Scientist: The target is a HIT domain-containing protein: MPETPQQLYERVADALQMPPLEEWDSWPFEGDIRPKRLHPPEPEPRIQGQDGVDCGACSKPDSEYLWANERWRLMAPEPSGLPVIVLLEPRAHHAGPADLPDDLAREQGVMLGLVERAVLSVGEIARVHIGRWGEGAEHLHWWFIARPAEFGQLRSSFAEIWDSVLPPTPTDVWQDNLARVVRHLEAHAPA

The starting nanobody, numbered sequentially along its chain, is: EVQLLESGGGEVQPGGSLRLSCAASGFTFDTYFMSWYRQAPGKQREWVSTINVIGSIKYAESVKGRFTISRDNAKNTLYLQMSSLRAEDTAVYYCAKGASFKGFGRWDWSSWGQGTLVTVKP

Structure prediction before any mutation:
Amino acid sequence: MPETPQQLYERVADALQMPPLEEWDSWPFEGDIRPKRLHPPEPEPRIQGQDGVDCGACSKPDSEYLWANERWRLMAPEPSGLPVIVLLEPRAHHAGPADLPDDLAREQGVMLGLVERAVLSVGEIARVHIGRWGEGAEHLHWWFIARPAEFGQLRSSFAEIWDSVLPPTPTDVWQDNLARVVRHLEAHAPA
Amino acid sequence: EVQLLESGGGEVQPGGSLRLSCAASGFTFDTYFMSWYRQAPGKQREWVSTINVIGSIKYAESVKGRFTISRDNAKNTLYLQMSSLRAEDTAVYYCAKGASFKGFGRWDWSSWGQGTLVTVKP
């Protein structure tokens, strides 16, 4: 039987441990830290666009995206520490990869590869981290997160933290990087 | 806090021109999509035009060729130059900051001004 949220909380709340941070070369902080207190379980909040109701992505015109075709759209968050971060959405409202109709699910694989290549085409990028979390909005969005070349220190799941530690990419560099991603998609994306 | 203040509305004859301005503060203006929307009495708010972060511009078909969107990032100001105005352009015009993410997991919702009224006389 899976643990209930309350059973999990009761087992772990007084048993939090520090990991061996001295062995984590990519961890962005130094000094003494301790885990925050774990809070008890809470009811799951409704998120933006849940069940397709008042979905912001569904109501946005294509003009508010960097790139779009008949089935997919691309956007970017504000500039941050890593050189390129873009998000890929299906045009139609779907809550996650498990909810896609088969043709769109197969095309998603093609699109993940294509967007990764578009991000790599910017240059000076060693890896593209790809993730889907779904915590803030239901409309499916895949994150593509560039790890710059020769910065192995920024790798793994800590890259997202480093994105906040590094000063934001200068606006003109950020704009040029996005234009390169868009140019690649315009040249290579299926109709 | 995000503030968007539209100005430049007024009454105009058909065929006339107006220039709307939107003074923006409380966010990094040049890194956001900026849009104009309008709402005629009894109608839903409709998209008019957007200028994106890499300089691409789009217009609703109903205004294409007559309206010009622009931005001055040094002054944090969005503009809409309207010409060849028609009675059907009568509406409250709204400046909007597009929604985006601030870092991972923090959604930054769209923001709207209070609007400026444009009336094109019959």

All structures and binding effects here are computed by a model, not measured.

What does Gly103His in the binder's CDR3 do?

Colleague: Predicted binding is essentially unchanged, so the starting design remains the reference. Glycine only grazes target Trp143, while histidine hydrogen-bonds to target Asp163. Binder Ser100 loses its bond to the target's Ala76 backbone, which may cancel that gain.

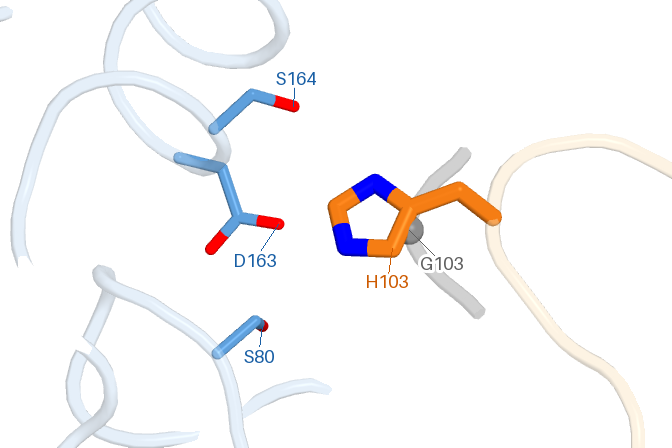
Gly103His near target Ser80, Asp163 and Ser164, with the old residue gray, the new one orange and target residues blue. Only one of the repeated predictions is pictured each time, with dashes for its possible hydrogen bonds; only those that persist from model to model count as bonds in the text.

Scientist: What about Thr31Ile in CDR1, Val53Pro in CDR2 and Gly98Asn in CDR3?

Colleague: The calculation favors this candidate, and it becomes the reference. Isoleucine keeps threonine's contacts with target Pro79 and Trp174 and adds Glu78 and Thr171; a nonpolar side chain plausibly suits those two rings. Proline, like valine, meets target Trp174 and Gln175, while asparagine just reaches target Glu64. Hydrogen bonds elsewhere are both lost and gained, and no single mutation can take the credit.

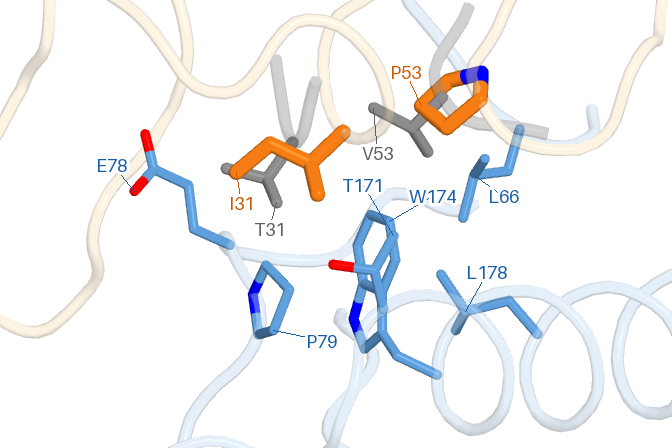
Thr31Ile and Val53Pro beside target Pro79, Thr171 and Trp174.

Scientist: How do Asn98Gly, Lys102Asp and Phe104Met fare, all in CDR3?

Colleague: Predicted binding is greatly reduced, and the binder has no reliable placement. In the reference, lysine forms a salt bridge with target Glu78, and phenylalanine rests on target Trp143 and Glu160. Aspartate might repel Glu78, though its effect isn't isolated.

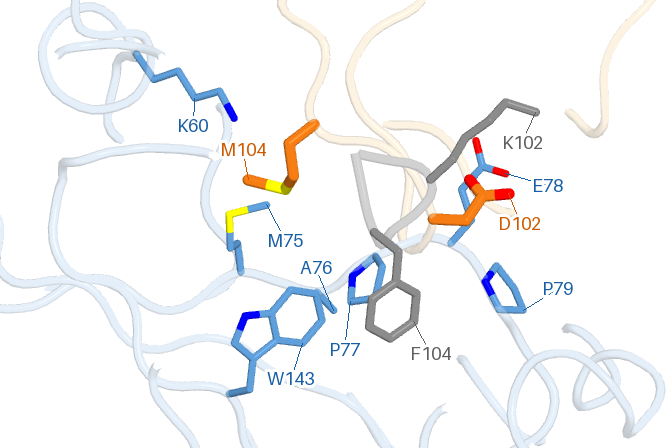
Phe104Met and Lys102Asp laid onto the reference pose, near target Met75, Glu78 and Trp143.

Scientist: And Phe101Leu alone, in the same loop?

Colleague: That is expected to help, and it is carried forward. Leucine retains the contacts with target Met75, Pro77 and Leu87 and the backbone hydrogen bond with Glu78, but gives up Trp143. Binder Phe104 now reaches target Ile145. A smaller hydrophobic side chain may let the loop settle better against this nonpolar patch.

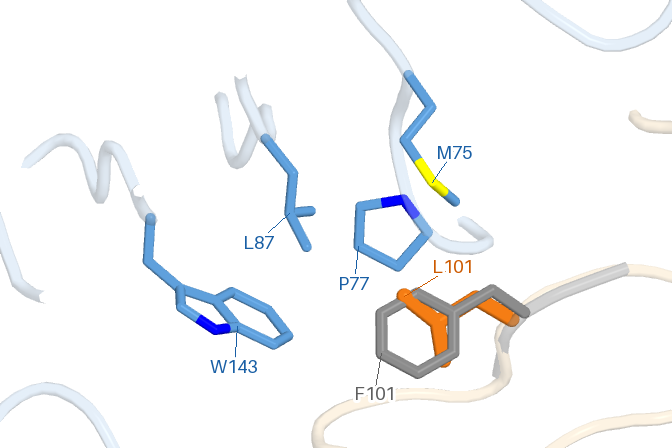
Phe101Leu among target Met75, Pro77, Leu87 and Trp143.

Scientist: What happens with Ile31Lys, Pro53Ile and Asn98Leu?

Colleague: They are strongly disfavored, with no trustworthy pose to inspect. The reference's Ile31 and Pro53 both lie against target Trp174. A charge or a different shape beside that ring could be costly, but so could leucine near the target's acidic Glu64.

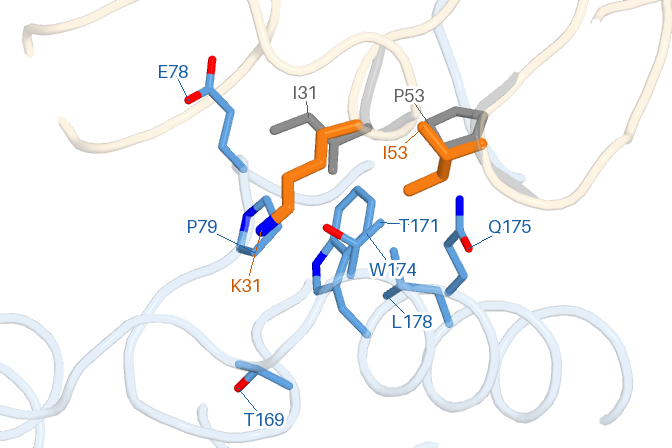
Ile31Lys and Pro53Ile superimposed on the reference pose, by target Pro79, Trp174 and Gln175.

Scientist: Suppose the candidate has Pro53Val, plus Phe104Met and Trp109Phe in CDR3.

Colleague: Predicted binding is reduced, so the reference stands. Valine reproduces proline's contacts, and neither residue at binder position 109 steadily touches the target. Methionine keeps target Trp143 and Glu160 but loses Ile145, so poorer hydrophobic packing is one possible cause.

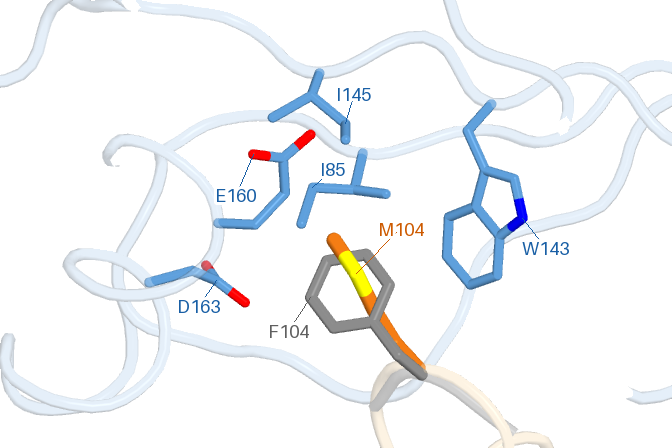
Phe104Met facing target Trp143, Ile145 and Glu160.

Scientist: What about Phe29Val and Tyr32His in CDR1, with Trp107Pro in CDR3?

Colleague: Together they improve predicted binding, making this the new reference. Histidine stays against target Glu78 without tyrosine's hydrogen bond, proline drops tryptophan's contacts with target Lys60 and Met75, and binder position 29 has no lasting contact either way. The gains appear elsewhere: binder Asn98 hydrogen-bonds to target Glu64, and binder Phe104 reaches target Ile85. The benefit may therefore be indirect, through loop shape.

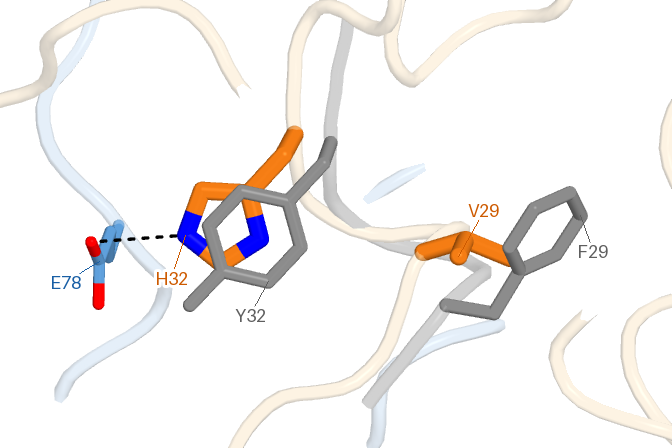
Tyr32His and Phe29Val, shown with target Glu78.

Scientist: How does Phe104Leu do by itself?

Colleague: The calculation has no real preference, so phenylalanine stays. Leucine still covers target Ile85, Trp143, Ile145 and Glu160, losing only Asp163. This suggests the patch needs hydrophobic coverage more than an aromatic ring.

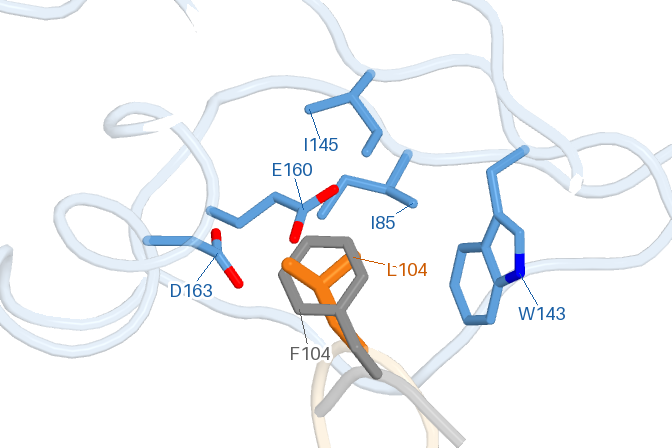
Phe104Leu with target Ile85, Trp143, Ile145, Glu160 and Asp163.

Scientist: And His32Ala, Asn98Gly and Pro107Trp together?

Colleague: Predicted binding stays about level, and the reference is kept. Alanine loses the contact with target Glu78, glycine loses the hydrogen bond to target Glu64, and binder Lys102's salt bridge disappears. Tryptophan regains target Met75, perhaps compensating.

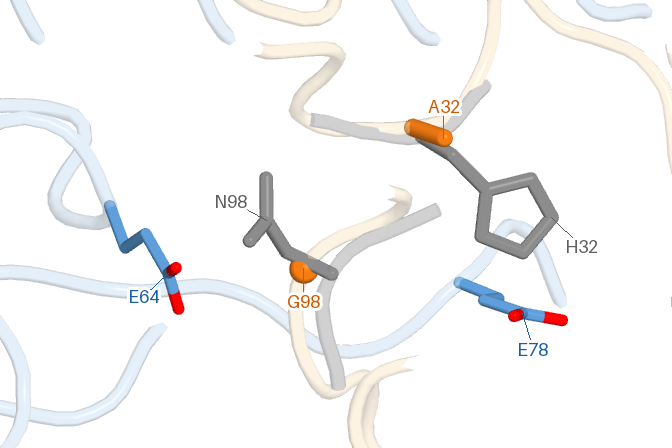
Asn98Gly and His32Ala near target Glu64 and Glu78.

Scientist: What comes of Ile31Leu with Asn52Trp and Pro53Phe in CDR2?

Colleague: That combination is expected to hurt badly, and the model cannot place the binder with confidence. In the reference, asparagine skims target Tyr65 and Leu66, and proline sits against target Trp174. Two adjacent large aromatics may not fit there.

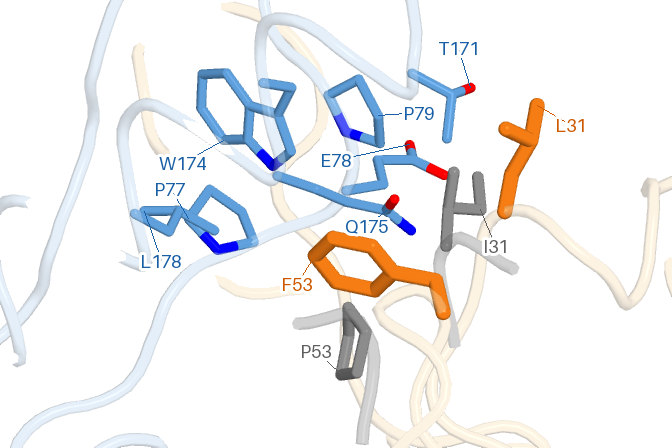
Pro53Phe and Ile31Leu with target Pro79, Thr171, Trp174 and Gln175.

Scientist: What does Leu101Ile do?

Colleague: It is roughly neutral in the calculation, so leucine remains. Isoleucine loses target Leu87 and Trp143 but keeps Met75, Pro77 and the backbone bond with Glu78. All three side chains tried here share those retained contacts, which don't explain why phenylalanine is less favored than leucine.

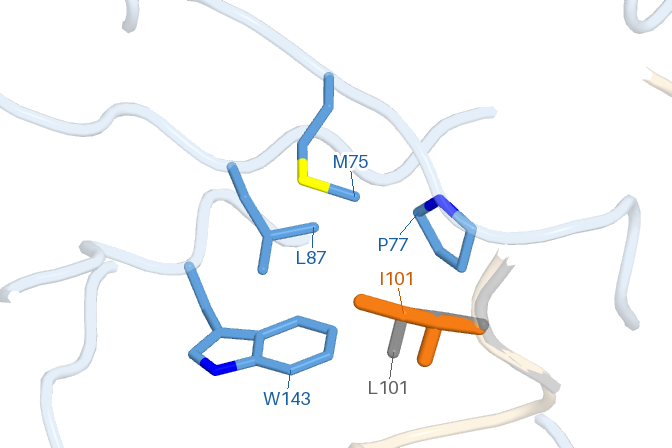
Leu101Ile beside target Met75, Pro77, Leu87 and Trp143.

Scientist: And its CDR3 neighbor, Ser100Tyr?

Colleague: Predicted binding falls sharply. Serine hydrogen-bonds to target Glu78, whereas tyrosine merely lies against it. Binder His32 also loses its contact with that glutamate, and binder Lys102 its salt bridge. The bulky ring probably disrupts a polar cluster that a small hydroxyl side chain fits.

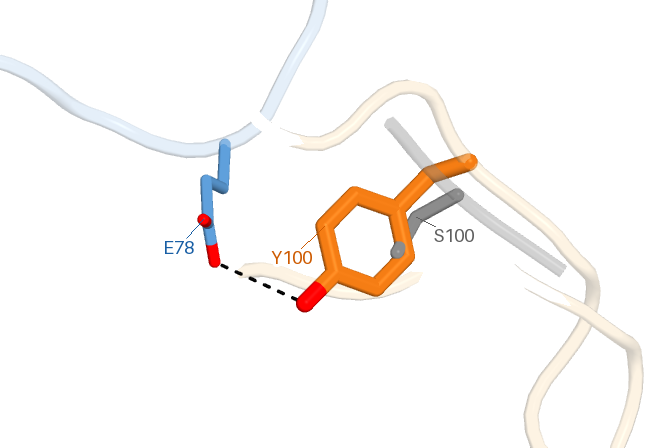
Ser100Tyr next to target Glu78.

Scientist: How about Ile31Phe, Ile54Gln and Asn98Lys, one in each CDR?

Colleague: The calculation heavily disfavors them and yields no dependable pose. The reference's Ile54 lies along a target helix at Gln175, Leu178, Ala179 and Val182, a largely nonpolar surface that glutamine may suit poorly. Either of the other mutations could also be responsible.

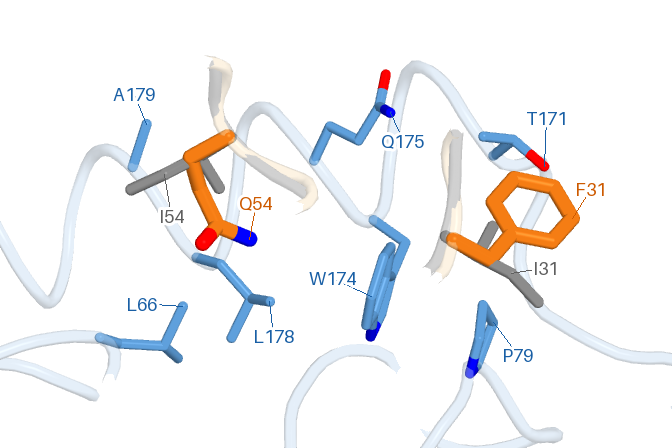
Ile31Phe and Ile54Gln placed on the reference pose, near target Pro79, Trp174, Leu178 and Ala179.

Scientist: What if Ile31Arg is combined with Phe104Leu and Asp108Leu in CDR3?

Colleague: A large loss of binding is predicted. Arginine keeps target Pro79 and Thr171 but loses Trp174, and binder Leu104 now holds only target Trp143 and Glu160. Replacing aspartate removes a like charge near target Glu78, yet binder Lys102's salt bridge goes too. Since Phe104Leu alone is neutral, the other mutations or the combination are the likelier cause.

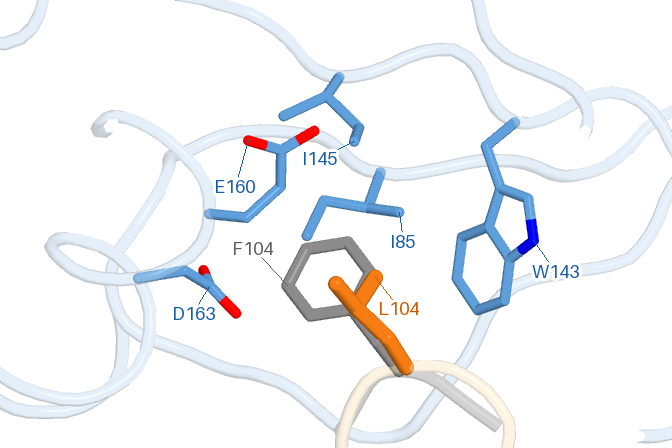
Phe104Leu near target Ile85, Trp143, Ile145 and Glu160.

Scientist: And a candidate with Ile54Asn, Phe104Trp and Asp108Tyr?

Colleague: It is expected to hurt severely, and its placement is too uncertain to show new contacts. Asparagine might weaken the packing on the target helix, and tryptophan might crowd the patch around target Trp143, but neither can be separated from the tyrosine's effect.

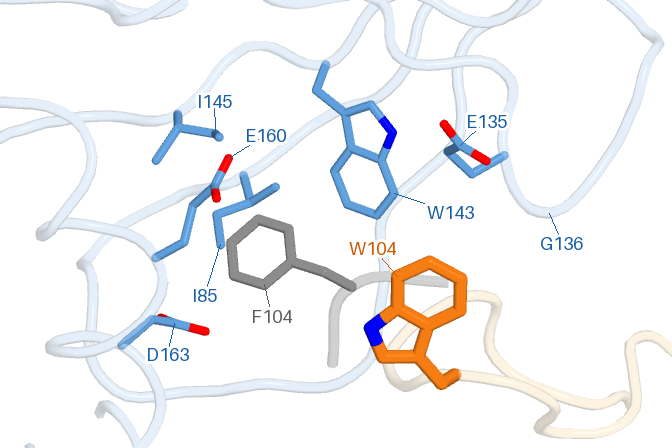
Phe104Trp overlaid on the reference pose, among target Ile85, Trp143, Ile145 and Glu160.

Scientist: Which design is best overall?

Colleague: The one carrying Phe29Val, Thr31Ile, Tyr32His, Val53Pro, Gly98Asn, Phe101Leu and Trp107Pro. Its predicted binding is far better than the starting design's, and its interface is modelled confidently. Its sequence is: EVQLLESGGGEVQPGGSLRLSCAASGFTVDIHFMSWYRQAPGKQREWVSTINPIGSIKYAESVKGRFTISRDNAKNTLYLQMSSLRAEDTAVYYCAKNASLKGFGRPDWSSWGQGTLVTVKP

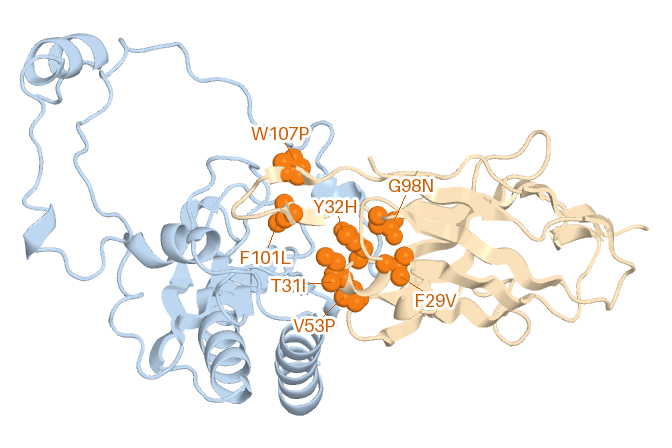
The whole final complex, with the target pale blue, the binder pale orange and side chains that differ from the start as orange spheres.

Scientist: So what does this target want from a binder?

Colleague: The predictions favor moderately sized hydrophobic side chains on two target surfaces. On the strands around target Met75 and Trp143, that means leucine or isoleucine at binder position 101 and phenylalanine or leucine at 104. Against the helix bearing target Trp174, they favor binder Ile31, Pro53 and Ile54, although that evidence comes from combined mutations. Binder Phe33, never varied, covers target Ser63 through Leu66.

At target Glu78, they favor a small hydrogen-bonding partner, binder Ser100, and probably the positive Lys102, though one candidate loses that salt bridge at no net cost. The clearest thing to avoid is a bulky ring at binder position 100. More tentatively, the predictions disfavor a positive charge at 31, large aromatics at 52 and 53, polar residues at 54 and an acid at 102.